A lone tryptophan, the only aromatic residue at the binding site, sits in a strand of the target, a class I SAM-dependent methyltransferase from Flavobacterium sp. The site spans both strand and helix, and the binder designed against it was a 126-residue nanobody. All complexes described here were modelled, and the binding outcomes were predicted from those models rather than measured.

Target sequence: MKNTIRWIKKKFSWNLKYFQGKWKFMETENIRYESIYKLINVKDTKYAILDLGCGYGTLLKYFKKEDYSNYLGVDLSNYVISKAKKRNYLKSDFLSYNIQKFTPQTKFDVIIFNEVIYYLDNPLKELVRYSNYLNEGGFIIISIFGVREDLIEQFKEKLNLESHVTIKKDDRLIWGLSKFTKKI

Starting nanobody sequence: QVQLQESGGGLVQAGGSLRLSCAASGNVSSIATYGWYRQAPGKERELVASITSSGITNYADSVKGRFTISRDNAKNTVYLQMNSLKPEDTAVYYCAANSYTIETIGPLLDVTYDYWGQGTQVTVSS

Residues are numbered sequentially along each chain, not by an antibody scheme. The starting nanobody met the target through its CDR3 loop. Binder residues T101, E103 and I105 formed backbone hydrogen bonds with target K168, T166 and H164, much as neighbouring strands pair in a sheet. Binder Y100, I102, L109 and V111 lay against a surface running from target I31 to L39 on the helix and across to V165, I167 and K169. Binder T112 hydrogen-bonded to target E34.

## Mutant I105V

The mutation I105V left predicted binding unchanged. Binder I105 had held target H164 through a hydrogen bond between the two backbones, and valine kept it. Elsewhere, binder Y100 picked up a contact with target T28. Valine is a β-branched residue like isoleucine, one carbon smaller, and that carbon apparently contributed little. The starting design remained the best so far.

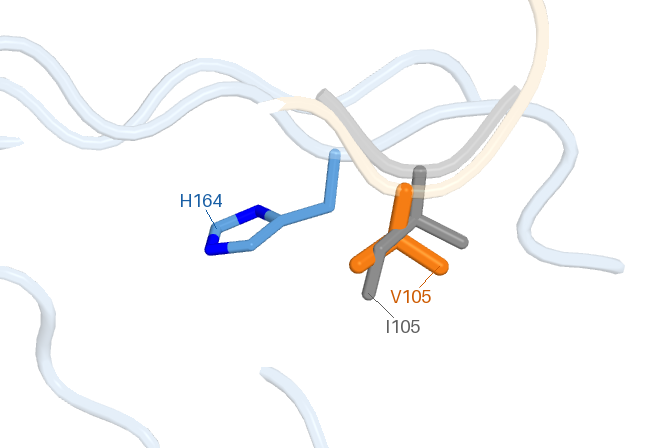
The I105V mutation beside target H164, with the old side chain in gray, the new one in orange and the target's residues in blue. These views use one predicted model apiece and draw its polar contacts as dashes; only those that persist from model to model count as bonds in the text.

## Mutant T101A

Predicted binding improved with T101A. Threonine and alanine made the same backbone hydrogen bond to target K168, so the contacts did not explain the gain. They did suggest that the binder needed only its main chain here, and that threonine's hydroxyl and methyl groups were dispensable. This mutant became the best design so far.

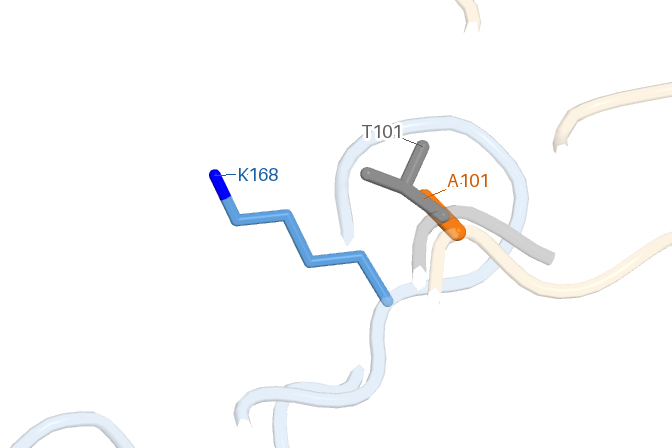
The T101A mutation next to target K168.

## Mutant L109W

L109W greatly reduced predicted binding. Binder L109 had nestled among target S35, K38, L39 and V165, where the helix meets the strand, and with tryptophan no reliable binding arrangement emerged. A space that fitted leucine probably could not take a large, rigid indole ring. Leucine was retained.

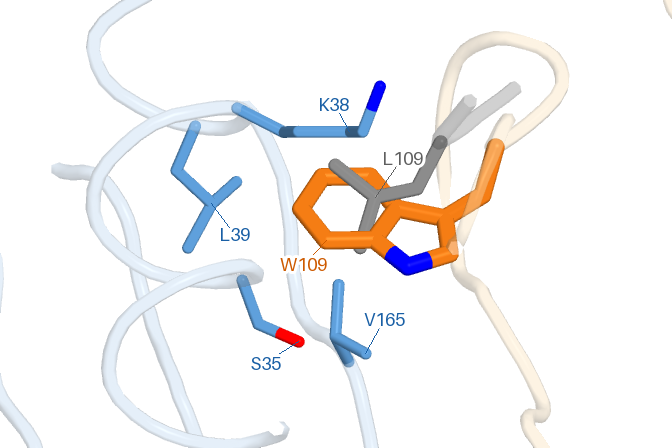
The L109W mutation with target S35, K38, L39 and V165.

## Mutant Y100F

With Y100F, predicted binding was essentially unchanged. The binder's tyrosine had rested against target I31, I167 and K169. Phenylalanine kept those contacts and also reached target E27 and T28. The ring, which can lie against isoleucines and the hydrocarbon part of a lysine, therefore seemed to matter more than the hydroxyl. The mutation was not carried forward.

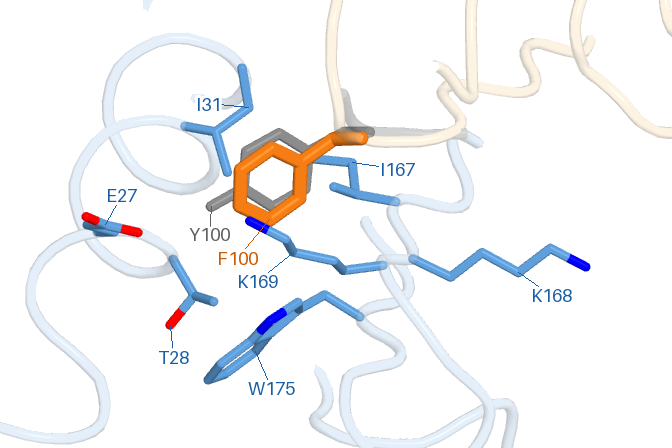
The Y100F mutation among target residues including E27, T28, I31, I167, K169 and W175.

## Mutant I105D

Introducing I105D made no real difference to predicted binding. Aspartate preserved the main-chain pairing with target H164, added a hydrogen bond to that residue's backbone, and lay against both S163 and H164. Binder I102 gained contact with target I31 and binder E103 with target K168, while binder L109 lost touch with target L39. The new interactions may have been offset by that loss, or by the cost of drawing a carboxylate partly out of water. Isoleucine stayed in place.

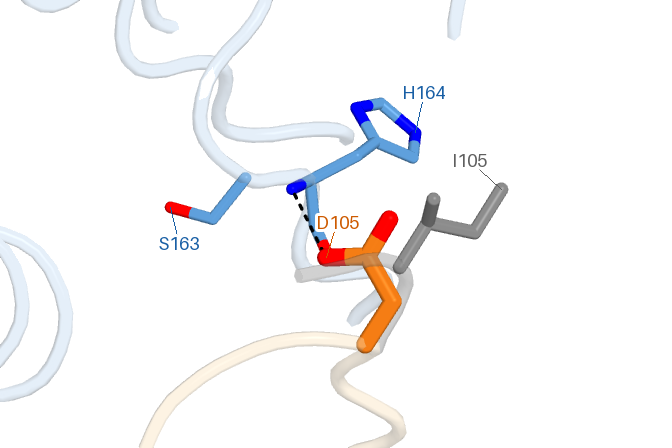
The I105D mutation alongside target S163 and H164.

## Mutant V111I

V111I also left predicted binding about where it was. Binder V111 had sat on the target helix against I31 and S35, whereas isoleucine touched I31 and E34. The extra carbon seemed to shift the contact along the helix surface without improving the fit, and valine was kept.

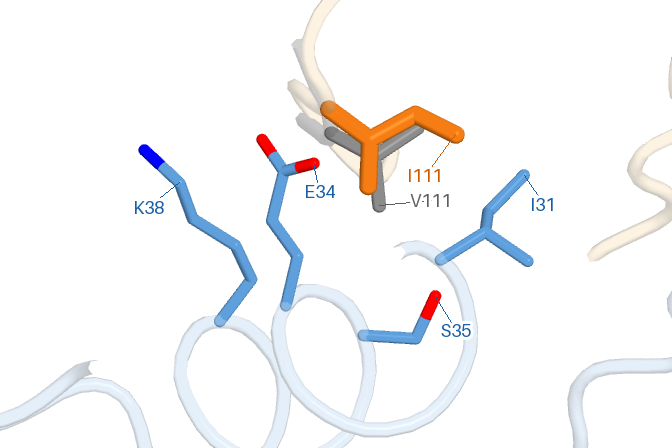
The V111I mutation facing target I31, E34, S35 and K38.

## Mutant D110E

Predicted binding was sharply reduced by D110E. Binder D110 had only grazed target K38, yet the glutamate mutant could not be placed on the target with confidence. Both residues carry the same charge, and so slight a contact did not account for the loss. One possibility is that the shorter aspartate helped CDR3 hold its shape between L109 and V111. The mutation was dropped.

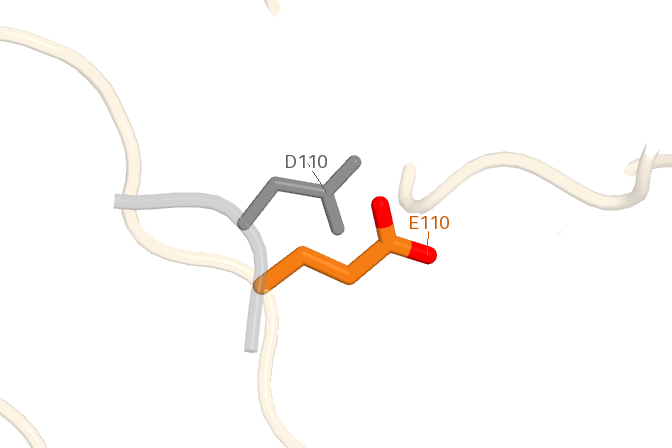
The D110E mutation, with no target residue near enough to be drawn.

## Mutant Y100R

The Y100R mutant showed a large reduction in predicted binding. Tyrosine's contacts with target I31, I167 and K169 gave way to a model with no dependable docking position. Arginine is long and flexible, and it would bring a positive charge to a largely nonpolar patch bordered by lysines. It was probably a poor substitute for the ring shared by tyrosine and phenylalanine, and it was not adopted.

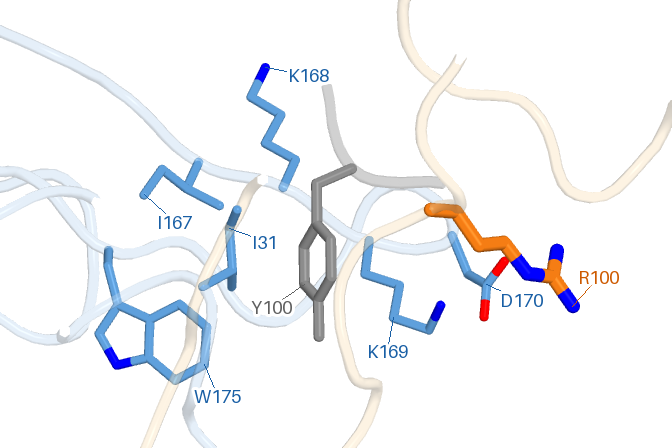
The Y100R mutant laid onto the earlier design's pose, near target I31, I167, K168, K169, D170 and W175.

## Mutant E103W

E103W improved predicted binding. Binder E103 had met target T166 through a backbone hydrogen bond alone. Tryptophan kept that bond and also settled against T166, while the neighbouring binder I102 gained contact with target I31. A broad ring can cover a threonine on the face of a strand, and this added packing was a plausible source of the gain. The best design so far now carried T101A and E103W.

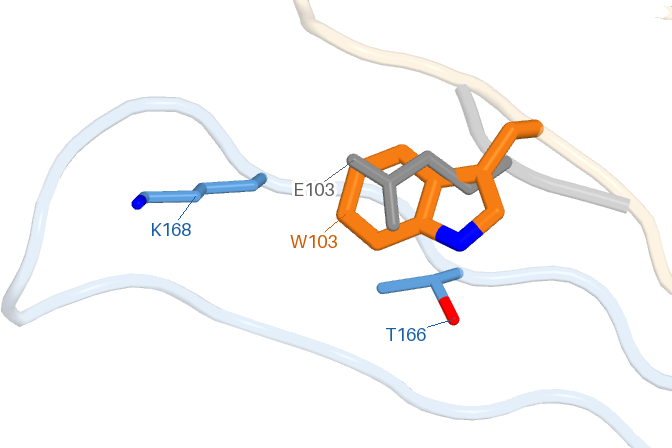
The E103W mutation beside target T166 and K168.

## Mutant V111F

Predicted binding was much reduced with V111F. In the best design so far, binder V111 touched target I31, E34 and S35. Phenylalanine kept S35 and reached V165, but gave up I31 and E34, and binder L109 lost its own contact with S35. The ring appeared too bulky for a spot that accepted valine or isoleucine, disturbing the way the loop lay on the helix. Valine was again retained.

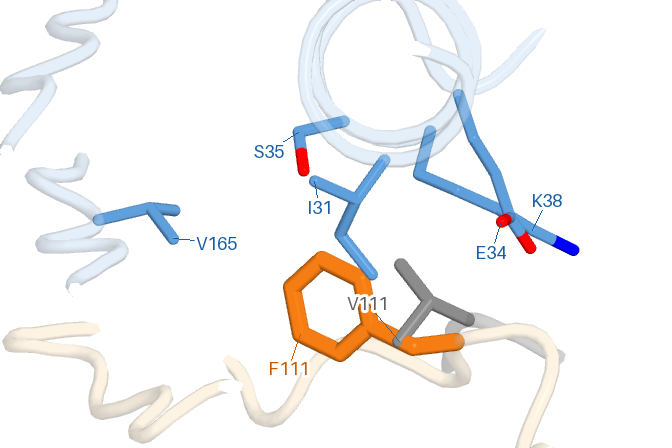
The V111F mutation with target I31, E34, S35, K38 and V165.

## Mutant N98L

N98L produced a large improvement in predicted binding. Asparagine and leucine each only brushed target I31, although binder I102 traded its contact with I31 for one with target V165. These small differences did not explain the size of the gain. Replacing a polar amide with a similarly sized nonpolar group may have steadied CDR3 in a shape that suited the site. The mutation joined T101A and E103W in the best design so far.

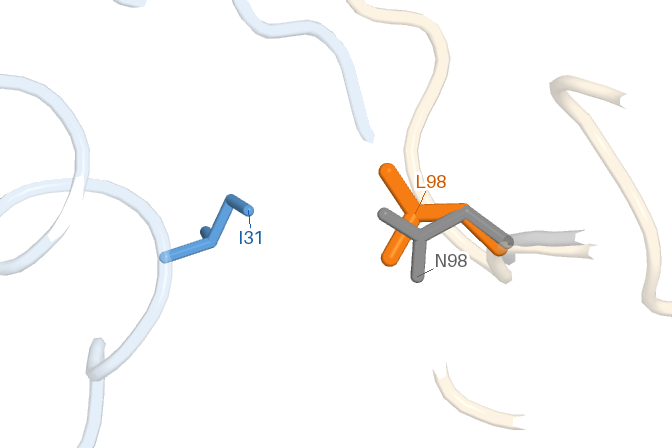
The N98L mutation near target I31.

## Mutant T104E

The T104E mutation reduced predicted binding. Binder T104 had lain against target V165, and glutamate did too, so no lost contact accounted for the result. A long, charged side chain may have been less suited than a compact threonine to sitting beside a valine. Threonine was kept.

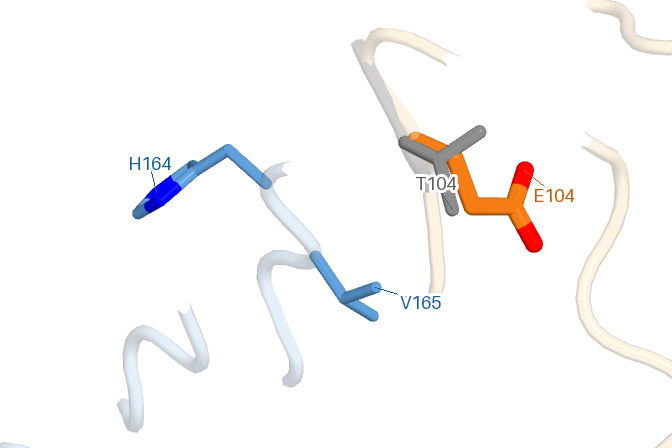
The T104E mutation next to target H164 and V165.

## Mutant D110L

D110L reduced predicted binding substantially. At this stage the backbone of binder D110 was hydrogen-bonded to target K38. With leucine the nanobody shifted: residue 110 now paired its backbone with target T166 and K168 and rested on I167, while binder V111 lost target E34 and S35. The new contacts thus belonged to a different, less favorable arrangement. Since both glutamate and leucine fared badly, aspartate's particular combination of length and polarity may have kept the loop in position. The mutation was discarded.

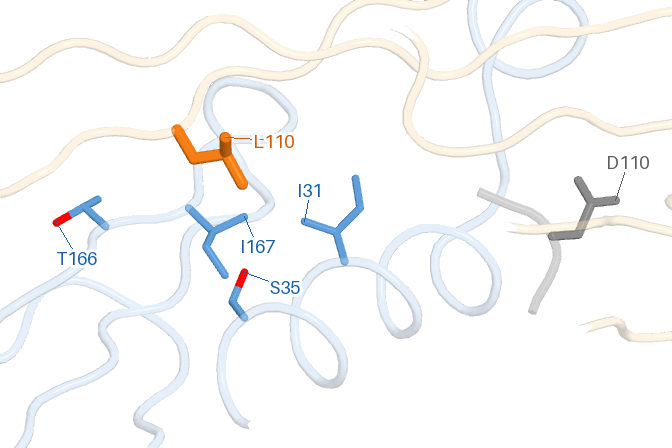
The D110L mutation with the old binder laid onto the new pose, showing target I31, S35, T166 and I167.

## Mutant I105E

A steep reduction in predicted binding followed I105E. Isoleucine had paired its backbone with target H164, whereas the glutamate mutant yielded no trustworthy complex. Charge alone was an unlikely cause, because aspartate had been tolerated here, although in an earlier version of the binder. Glutamate's longer reach may have put its carboxylate somewhere unfavorable, but the contacts could not settle this. The best design so far kept I105.

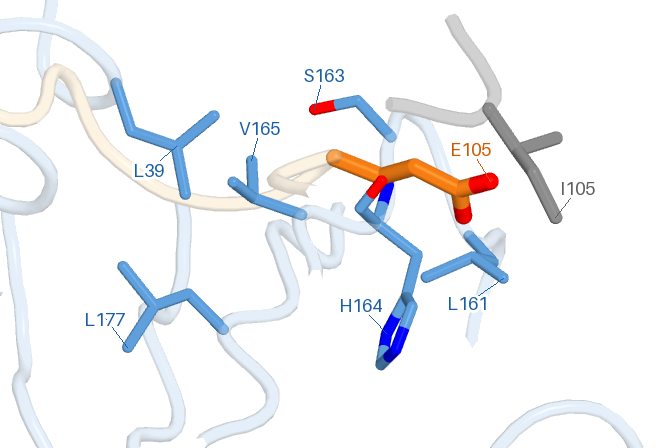
The I105E mutant laid onto the earlier design's pose, with target L39, L161, S163, H164, V165 and L177.

## Mutant T104I

With T104I, predicted binding was strongly reduced. Isoleucine touched target V165 just as threonine had, leaving the loss unexplained by contacts. A nonpolar side chain might seem a natural partner for valine, but isoleucine, like glutamate, is larger than threonine and lacks its hydroxyl. Either small size or that hydroxyl may have been important, and the mutation was not kept.

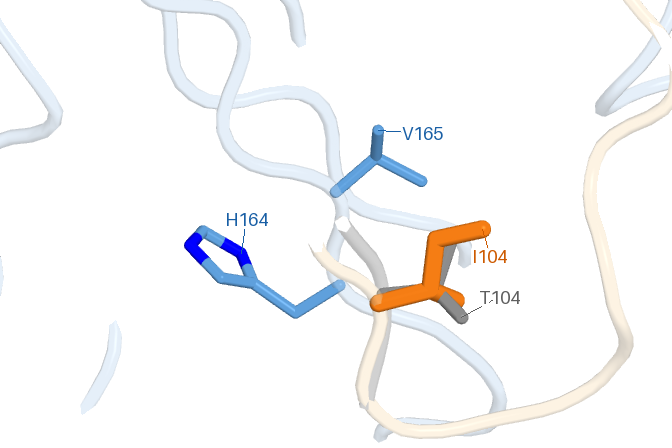
The T104I mutation beside target H164 and V165.

## Mutant Y100D

Y100D severely reduced predicted binding. Where the binder's tyrosine had covered target I31, I167 and K169, aspartate gave no convincing bound model. The nearby lysines evidently did not make up for placing a short, charged group by two isoleucines. With both arginine and aspartate disfavored and phenylalanine tolerated, the position appeared to call for an uncharged ring. Tyrosine remained.

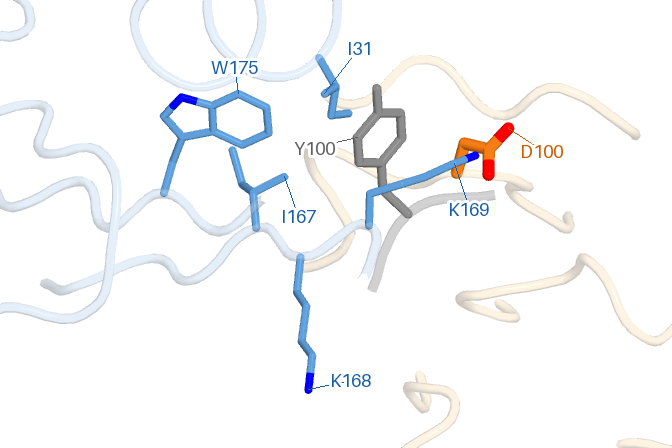
The Y100D mutant laid onto the earlier design's pose, near target I31, I167, K168, K169 and W175.

## Mutant L109T

Predicted binding was heavily reduced by L109T. Leucine had bridged target S35, K38, L39 and V165, and with threonine the nanobody found no well-defined position. The smaller, more polar residue probably left that space underfilled, just as tryptophan had probably overfilled it. Leucine was retained.

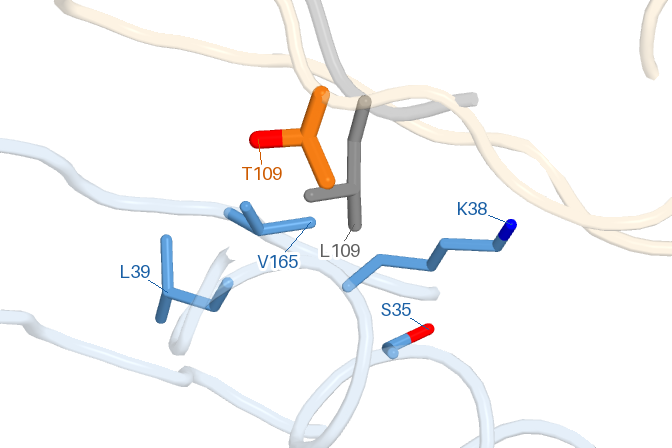
The L109T mutation with target S35, K38, L39 and V165.

## The resulting design

The best design overall carried N98L, T101A and E103W. Its predicted binding was greatly improved over the starting nanobody, and its interface was modelled with confidence.

Final nanobody sequence: QVQLQESGGGLVQAGGSLRLSCAASGNVSSIATYGWYRQAPGKERELVASITSSGITNYADSVKGRFTISRDNAKNTVYLQMNSLKPEDTAVYYCAALSYAIWTIGPLLDVTYDYWGQGTQVTVSS

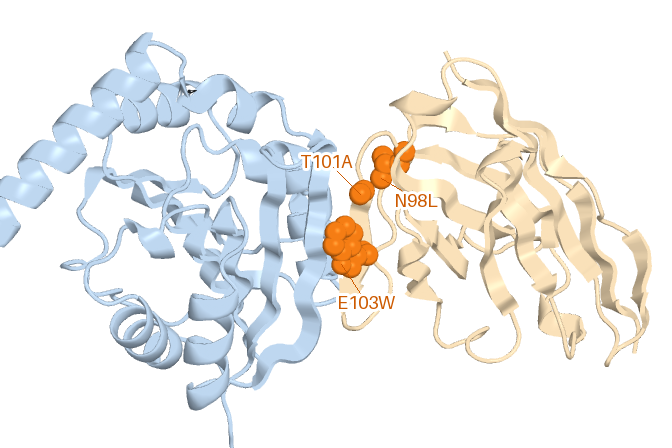
The whole final complex, with the target in pale blue, the binder in pale orange and the side chains that differ from the start as orange spheres.

## What the predictions favored

The predictions favored a CDR3 that paired with the target strand while laying nonpolar side chains against the adjacent helix. Binder positions 101, 103 and 105 supplied the backbone bonds to target K168, T166 and H164. Alanine was preferred to threonine at 101, and tryptophan to glutamate at 103, where it covered T166. Position 105 accepted isoleucine, valine or aspartate.

Side-chain packing called for an aromatic ring at binder 100 against target I31, I167 and K169, leucine at 109 between helix and strand, and valine or isoleucine at 111. Binder I102, on target V165 and I167, and binder T112, hydrogen-bonded to target E34, also contributed contacts but were never varied. The models favored leucine at binder 98, threonine at 104 and aspartate at 110, although direct contacts explained little of these preferences.

The changes to avoid, by these predictions, were a charge at binder 100, a larger residue at 104, glutamate at 105, a much larger or smaller residue at 109, replacement of the aspartate at 110, and an aromatic ring at 111.